Side-chain replacements in an antibody Fv against the Spo0A C-terminal domain

The starting design is a 228-residue antibody Fv set against a mostly helical surface on the C-terminal part of the sporulation initiation factor Spo0A, from Eubacteriales. All structures and binding outcomes here come from computation, not measurement.

Target: MSMRNIYRKIAKEHGITASEVKREMQGAIDYVYNKIDKSESEKIMQESIPRKGGIPTTEEFIKSLAHKIKR

Starting design: VH: QVQLVQSGAEVKKPGASVKVSCKAFGYLFLFYYIHWVRQAPGQGLEWVGWILPLSGDTRYAQKFQGRVTMTRDTSISTAYMELSRLRSDDTAVYYCARSLVKFSAIPFDYWGQGTMVTVSS VL: DIQMTQSPSSVSASVGDRVTIACQASQSISSSLNWYQQRPGKAPQLLIYKASTLRSGVPSRFSGSGSGTDFTLTINSLQPEDFATYYCQQYYSYPLTFGGGTKLEIK

Here is the predicted structure of the unmutated complex.
């Protein structure tokens, strides 16, 4: 399932735009990666998510989860 | 397809604790708040608090602060609510419900079936 | 805390009737209000969010209106499945609070 389709499905369910969905999801990921008080297991999970920058994009994060969901 | 399935009914004595589970199916569990709402017999709805599975962050209604703990296990898409030092007026059906992360509207669009918790001596 | 006051607490009506349920907030909540329907023995179900937006799949006989402190839920041409309890809920500020409910009974 493409990222655009994921955003569109959530957007339709909630009566908002796909851009709003993407923005809010990225904001949540940014918060989690930037917070200081992390458990060791949380740190390991965050390091395991492939990304080009310091914080995964929503696309990078969800593609990692989509692999698990397909199973 | 979206579904929240809660653990079974509990009977407890005053002073005990209870832990209710809420297992999520068919959606991106990490990105939806899980709210807990209770309803005493014949009464209205009362918000207890929320957890965001992505971060583990919680917010509790002040009346429950110090007695409630909300947690989650992301590996099994399950949220938990534990209420301690139970008293008879904690007798209620406890619902979990989801809402999407921080939007201009926060509707509880899917609810669990409810878990009856009875506190009696 | 924002108190939500619903009126009436109960209403008796017939199939085909129009019913209006009121919800008043103790302070302005803009349009940050949801409506839920709860049938006996069931979990609540979302009907309307942001005061006036129908959830997908909710019949058009349901409508919501209002902003600020005064809100209404209107059900046009009642059907047998509409006999339930209705709750308003504000999400303007924490704690999230519900109205006391309005029980809609068959006459």
């Amino acid at each position: 399932m493409s990222m655009r389709n994921i955003y569109r499905k959530i957007a339709k369910e909630h009566g908002i735009t796909a851009s709003e969905v993407k923005r809010e999801m990225q904001g949540a990921i940014d918060y989690v990666y930037n917070k200081i008080d992390k458990s060791e297991s949380e740190k390991i999970m965050q390091e395991s998510i492939p990304r080009k920058g310091g914080i995964p994009t929503t696309e990078e994060f969800i593609k990692s989860l989509a692999h698990k969901i397909k199973r | 397809q979206v579904q929240l399935v809660q653990s079974g009914a509990e009977v407890k004595k005053p002073g005990a604790s209870v832990k209710v589970s809420c297992k999520a199916f068919g959606y991106l569990f990490l990105f939806y708040y899980i709210h807990w709402v209770r309803q005493a017999p014949g009464q209205g709805l009362e918000w207890v608090g929320w957890i965001l599975p992505l971060s583990g962050d919680t917010r509790y209604a002040q009346k429950f602060q110090g007695r409630v703990t909300m947690t989650r296990d992301t590996s099994i898409s399950t949220a938990y609510m534990e209420l301690s030092r139970l008293r008879s007026d904690d007798t209620a059906v406890y619902y979990c419900a989801r809402s999407l992360v921080k939007f201009s509207a926060i509707p509880f669009d899917y609810w669990g079936q409810g878990t009856m918790v009875t506190v009696s001596s | 805390d924002i108190q939500m006051t619903q009126s009436p607490s109960s209403v008796s009506a017939s199939v085909g009737d129009r019913v209006t349920i009121a919800c008043q907030a103790s302070q302005s909540i803009s349009s940050s209000l949801n409506w839920y329907q709860q049938r006996p023995g069931k979990a609540p179900q979302l009907l309307i969010y942001k005061a006036s937006t129908l959830r997908s799949g909710v019949p058009s006989r349901f409508s919501g209106s209002g902003s600020g402190t005064d809100f209404t839920l209107t059900i046009n041409s009642l059907q047998p499945e509409d006999f339930a309890t209705y709750y308003c809920q504000q999400y303007y500020s924490y704690p999230l609070t519900f109205g006391g409910g309005t029980k809609l009974e068959i006459k």

Numbering runs sequentially along each chain, not by an antibody scheme. Binder residues are marked VH or VL, and unmarked residues belong to the target.

In CDR-H1, VH L30 lies against F61 and L65, VH F31 against M25, I29 and F61, and VH Y32 hydrogen bonds to H14. In CDR-H2, VH L54 covers A28, V32 and F61, while VH S55 and VH D57 hydrogen bond to K35 and Y31, respectively. In CDR-H3, VH R98 forms a salt bridge with E13, VH L100 meets I10 and H14, and VH K102 and VH F103 rest near E24.

Round 1. The replacements are VH V101→N/D109→S, both in CDR-H3, where the valine grazes E24 and A28 and the aspartate grazes H14. The prediction is a step down from the starting design. The variant cannot be placed reliably on the target, and such light original contacts do not reveal which change is responsible.

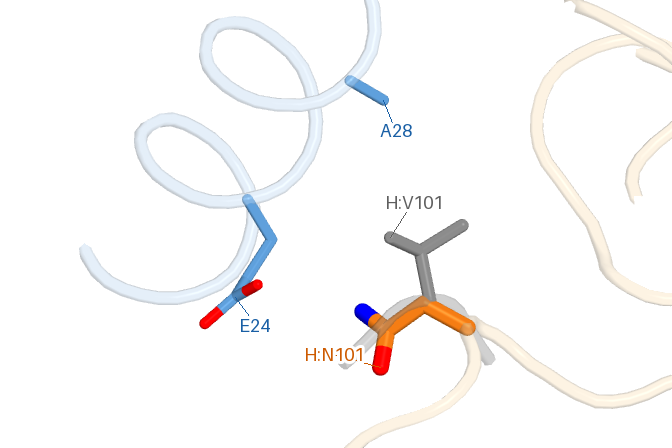
VH V101→N beside target E24 and A28, with the old side chain gray, the new one orange and target residues blue. Here and below, any dashes link polar atoms that lie close in one sampled model; the text goes by what most predictions agree on, which may be fewer bonds.

Round 2. VH Y32→S/VL Y49→N changes the tyrosine that hydrogen bonds to H14 and a framework tyrosine that brushes H14 and G15. The computed effect on binding is unfavorable. No dependable pose emerges, though removing both rings plausibly leaves H14 less well covered.

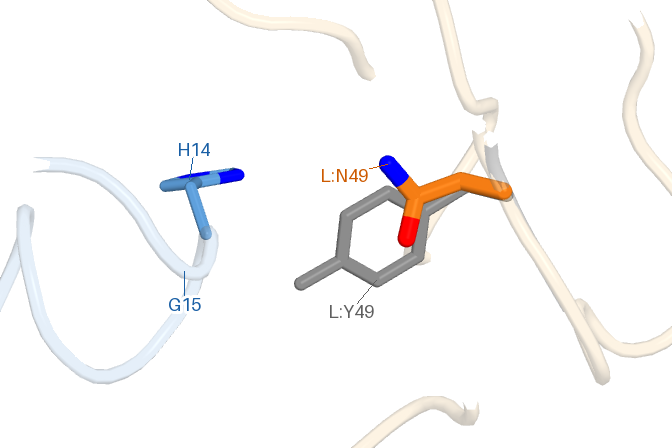
VL Y49→N near target H14 and G15, with the variant laid onto the earlier design's pose.

Round 3. Take VH V101→D alone, at the valine that lightly touches E24 and A28. It is predicted to hurt binding. The new contacts are uncertain, but a carboxylate here could repel E24 and would be a poor partner for the methyl group of A28.

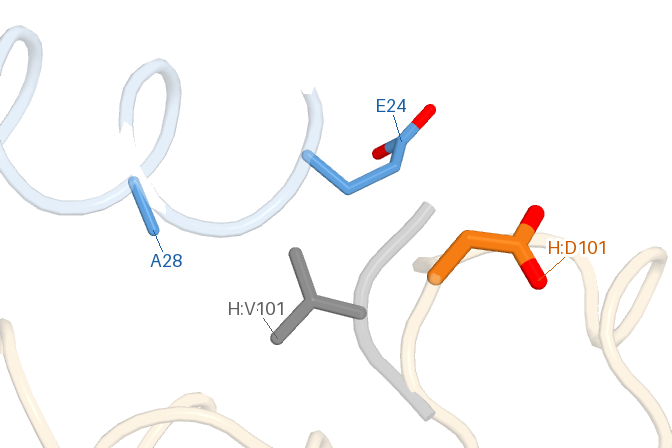
VH V101→D with target E24 and A28.

Round 4. VH L54→N/L100→H replaces the leucine on A28, V32 and F61 and the leucine on I10 and H14. In the model, the pair appears to leave the Fv worse at binding. There is no trustworthy pose to inspect. Both changes put polar groups against largely nonpolar surface, so either could be costly.

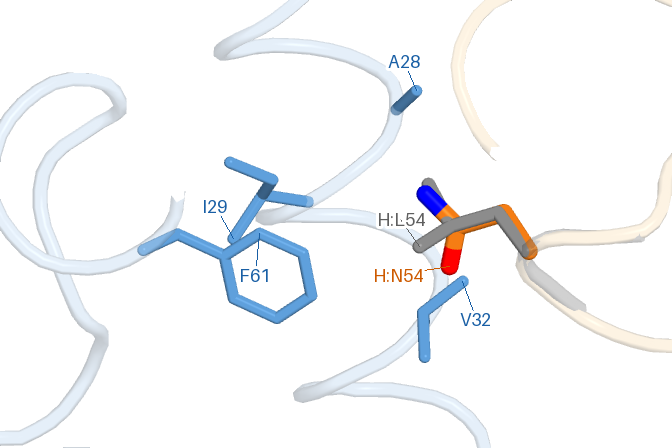
VH L54→N laid onto the earlier design's pose, with target A28, I29, V32 and F61.

Round 5. VH Y32→H/VL Y49→L again changes the hydrogen-bond partner of H14 and the tyrosine skimming H14 and G15. It renders the Fv a weaker predicted binder. Its placement is unresolved, and smaller side chains may serve H14 less well, but the two effects cannot be separated.

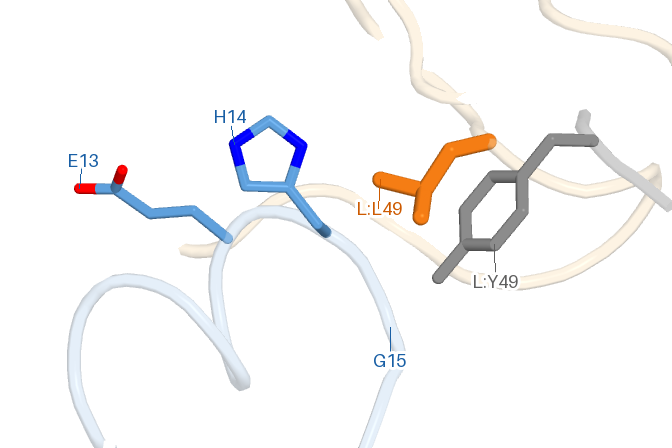
VL Y49→L with target E13, H14 and G15.

Round 6. VH L100→F puts an aromatic ring where the CDR-H3 leucine meets I10 and H14. According to the model, binding increases greatly, and the replacement is carried forward. The phenylalanine keeps both partners and reaches V21 and M25 as well, which suggests that it fills a hydrophobic space between helices that leucine only partly occupies. Elsewhere, VH S55 settles against V32 and VH V101 against A28, while VH F103 leaves I16.

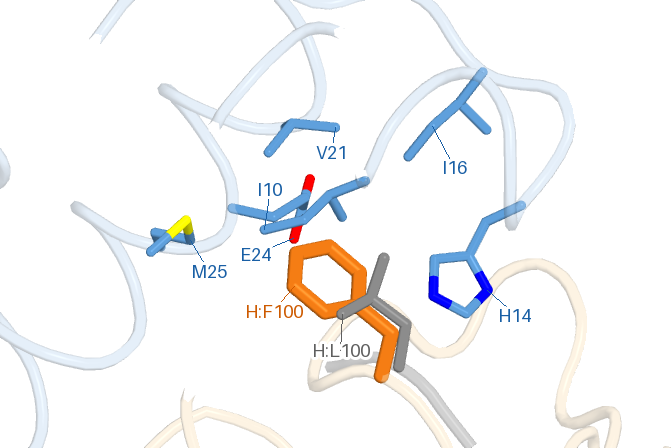
VH L100→F among target I10, H14, V21 and M25.

Round 7. VH F31→L/R98→S changes the ring lying on M25, I29, F61 and I62, along with the arginine paired with E13. The prediction is a large regression from the best design so far. The pose is uncertain, but serine cannot form the salt bridge and leucine offers less surface than phenylalanine, so both may contribute.

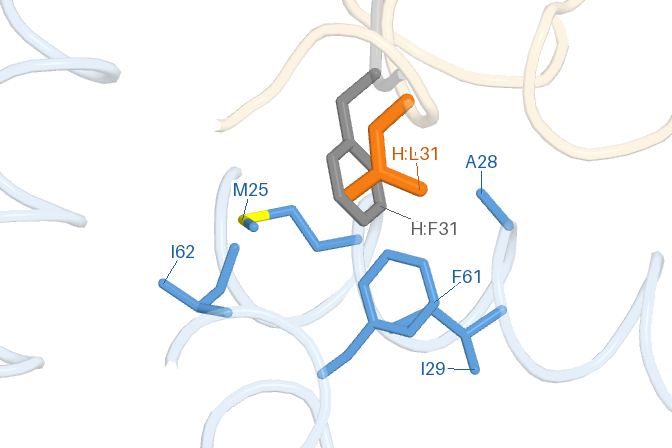
VH F31→L with target M25, I29, F61 and I62.

Round 8. VH D57→N neutralizes the CDR-H2 aspartate, which at this stage forms a salt bridge with K35. The computed effect is about nil, and the aspartate stays. Asparagine hydrogen bonds to Y31 and K35, so a neutral polar group can apparently stand in for the charge.

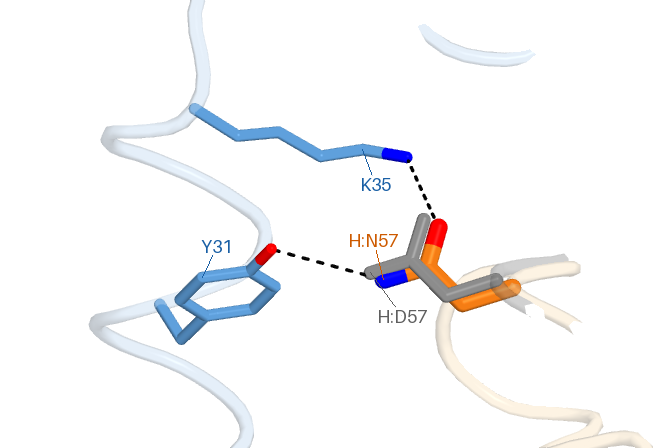
VH D57→N with target Y31 and K35.

Round 9. Consider VH L28→I in CDR-H1, where leucine makes glancing contact with I6, I10, M25 and I62. Predicted binding hardly changes, and the leucine is retained. Isoleucine sits more firmly against I6, but these similar hydrophobic side chains seem to serve about equally well.

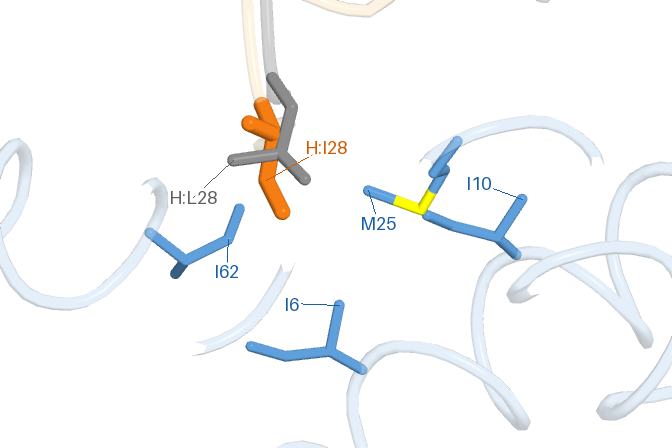
VH L28→I with target I6, I10, M25 and I62.

Round 10. VH F100→Q/S104→R replaces the ring against I10, H14, V21 and M25, plus a serine with no lasting target contact. In the model, the Fv appears far worse at binding. It has no reliable placement. Putting a polar amide in the ring's hydrophobic site is a likely cause, although the arginine may share the blame.

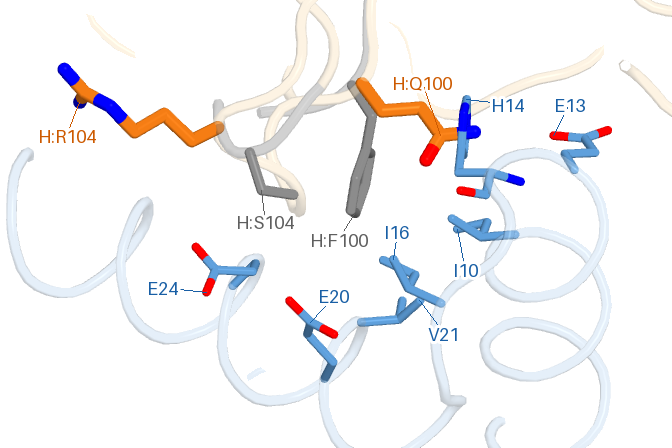
VH F100→Q/S104→R laid onto the earlier design's pose, with target residues including I10, H14, E20, V21 and E24.

Round 11. VH P107→M changes a CDR-H3 proline that makes no consistent contact with the target. It renders the Fv a stronger predicted binder and is carried forward alongside VH F100. Methionine reaches H14, while VH Y32 loses its hydrogen bond to that histidine and VH S55 comes away from V32. The new packing may outweigh those losses, and releasing proline's backbone constraint could also matter.

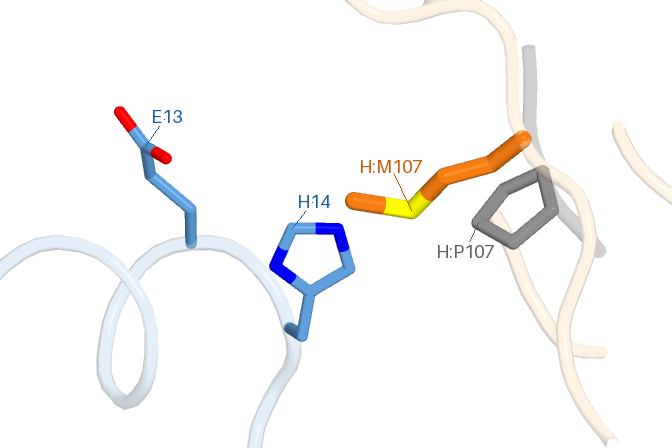
VH P107→M with target E13 and H14.

Round 12. VH F100→I swaps the ring on I10, H14, V21 and M25 for a branched aliphatic side chain. Predicted binding falls far below that of the best design so far. The new contacts cannot be assigned with confidence. Since leucine also trails phenylalanine here, hydrophobicity alone seems insufficient, and the ring's reach and flat shape probably count.

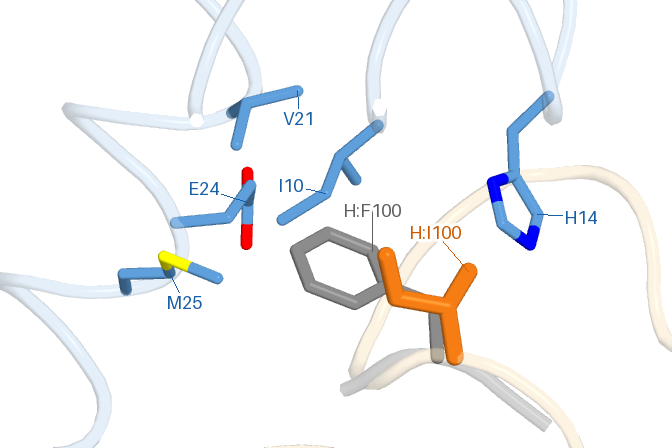
VH F100→I with target I10, H14, V21 and M25.

Round 13. VH D57→F replaces the aspartate that now hydrogen bonds to Y31 and pairs with K35. The computed effect is strongly unfavorable. The ring lies against both residues but cannot reproduce those polar bonds, and the backbone hydrogen bond between VH S55 and K35 disappears too. Given that asparagine is tolerated, this site appears to need hydrogen bonding more than charge or bulk.

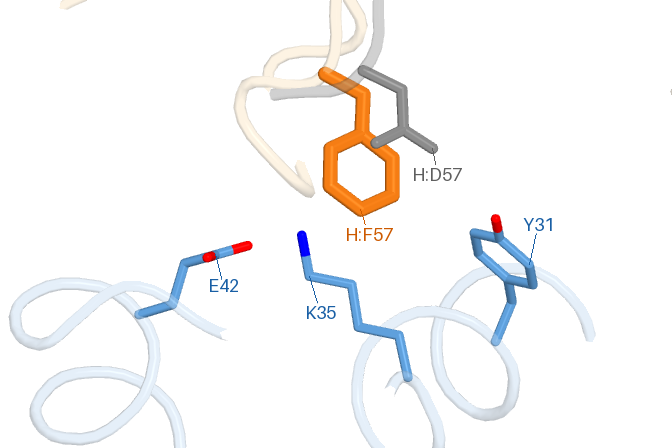
VH D57→F with target Y31, K35 and E42.

Round 14. Now take VH S55→D/V101→T, where the serine has a backbone hydrogen bond with K35 and the valine rests on E24 and A28. The pair is predicted to hurt binding badly. The new aspartate contacts V32 and forms a salt bridge with K35, but VH D57 loses its bonds to Y31 and K35, perhaps because the two carboxylates compete. Threonine only grazes E24, and VH K102 loses a salt bridge with E20. Either replacement could account for the drop.

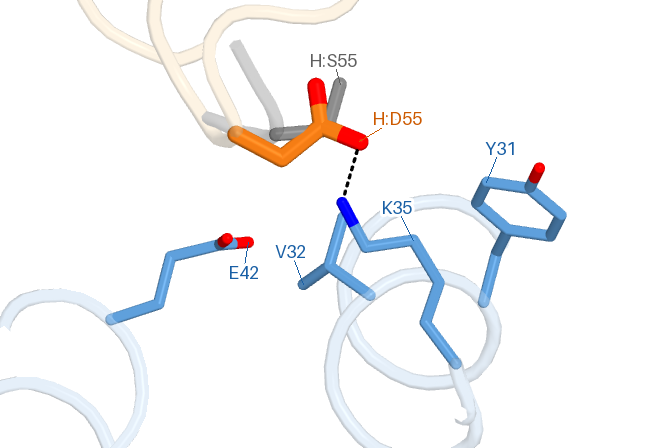
VH S55→D with target Y31, V32, K35 and E42.

Round 15. VH Y32→R/V101→A changes the tyrosine now leaning on H14 and the valine on E24 and A28. In the model, binding appears much weaker. Arginine reaches I10 and pairs with E13, and VH F100 picks up I16. However, alanine scarcely reaches E24, and VH K102 loses its hold on E20 and E24. As in round 14, a change at VH 101 accompanies a loss at VH K102, so the valine may help position that loop, though neither round isolates it.

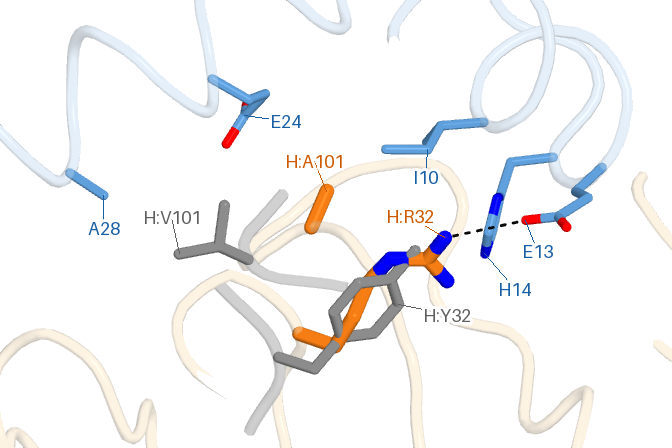
VH Y32→R/V101→A with target I10, E13, H14, E24 and A28.

Round 16. VH F103→K/VL Y49→F replaces a phenylalanine that by now only brushes E24 and the framework tyrosine lying against H14. Together they make the Fv a stronger predicted binder, and both are carried forward. Lysine still just brushes E24 and the new phenylalanine still lies against H14, so the contacts do not explain the gain. A positive charge near the acidic E20 and E24 might help, but neither change can be credited alone.

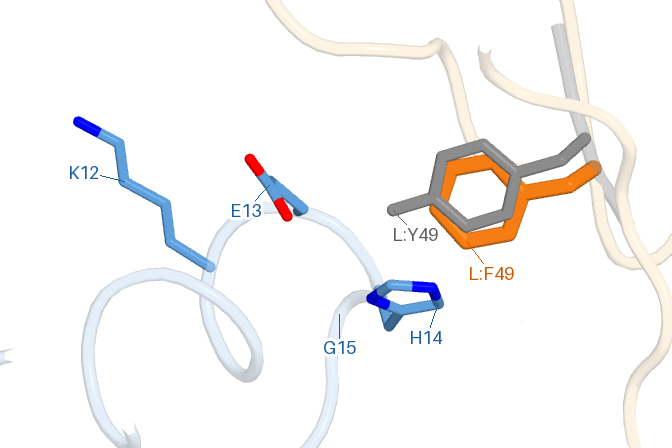
VL Y49→F with target K12, E13, H14 and G15.

Round 17. VH F31→L/K103→R changes the ring on M25, I29, F61 and I62 and the lysine at the edge of E24. The prediction is a regression from the best design so far. Leucine loses I29 but keeps the other partners, and arginine touches E24 as lightly as lysine does. VH S55 loses its bond to K35 and VH D57 leaves Y31, while VH S55 gains V32 and VH K102 gains I16. Poorer filling at VH 31 would fit round 7 too, but both rounds include a second replacement.

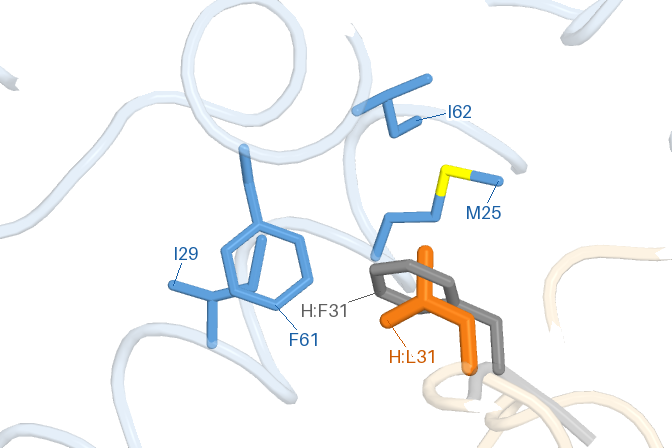
VH F31→L with target M25, I29, F61 and I62.

Round 18. VH L54→Y replaces the CDR-H2 leucine nestled against A28, I29, V32 and F61. According to the model, binding decreases sharply. Tyrosine retains only V32 and F61, and the neighboring bonds from VH S55 to K35 and VH D57 to Y31 are lost. New contacts of VH Y32 with H14 and VH K102 with I16 do not compensate. The ring is probably too bulky to sit as leucine does and shifts the loop.

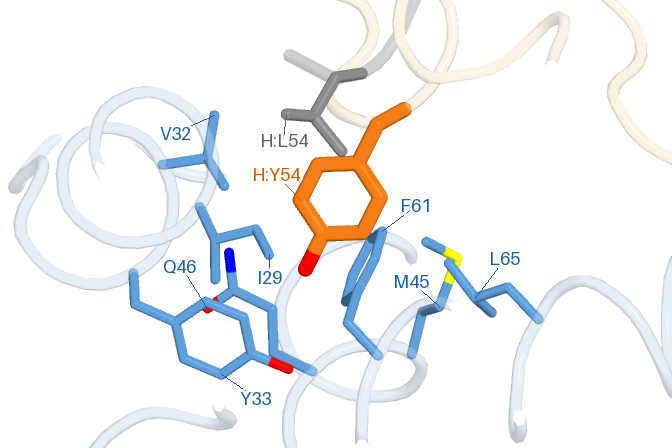
VH L54→Y with target residues including I29, V32, F61 and L65.

The best design overall is the one from round 16, carrying VH L100→F/F103→K/P107→M and VL Y49→F. Its predicted binding is far better than that of the start, and its interface is modelled with confidence.

Final design: VH: QVQLVQSGAEVKKPGASVKVSCKAFGYLFLFYYIHWVRQAPGQGLEWVGWILPLSGDTRYAQKFQGRVTMTRDTSISTAYMELSRLRSDDTAVYYCARSFVKKSAIMFDYWGQGTMVTVSS VL: DIQMTQSPSSVSASVGDRVTIACQASQSISSSLNWYQQRPGKAPQLLIFKASTLRSGVPSRFSGSGSGTDFTLTINSLQPEDFATYYCQQYYSYPLTFGGGTKLEIK

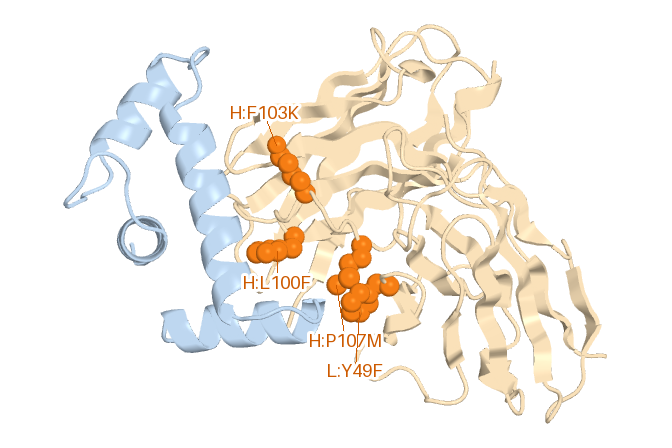
The whole final complex, with the target pale blue, the binder pale orange and side chains that differ from the start as orange spheres.

For this target, the predictions favor a closely fitted hydrophobic center. The clearest preference is for phenylalanine at VH 100, spanning I10, H14, V21, E24 and M25. Leucine suits VH 54, against A28, I29, V32 and F61, while VH L30 and VH F31 cover the adjoining surface around F61. H14 is well served by methionine at VH 107 and, on evidence from paired changes only, by aromatic rings at VL 49 and VH 32.

Around that center, the predictions favor small hydrogen-bonding side chains facing Y31 and K35: serine at VH 55 and aspartate or asparagine at VH 57. VH R98 and VH K102 supply positive partners for E13 and E20, with valine at VH 101 and lysine at VH 103 beside E24. They disfavor smaller aliphatic side chains at VH 100, bulky rings at VH 54 or VH 57, and a negative charge at VH 101. They also caution against adding a salt bridge at the expense of the polar contacts already in place.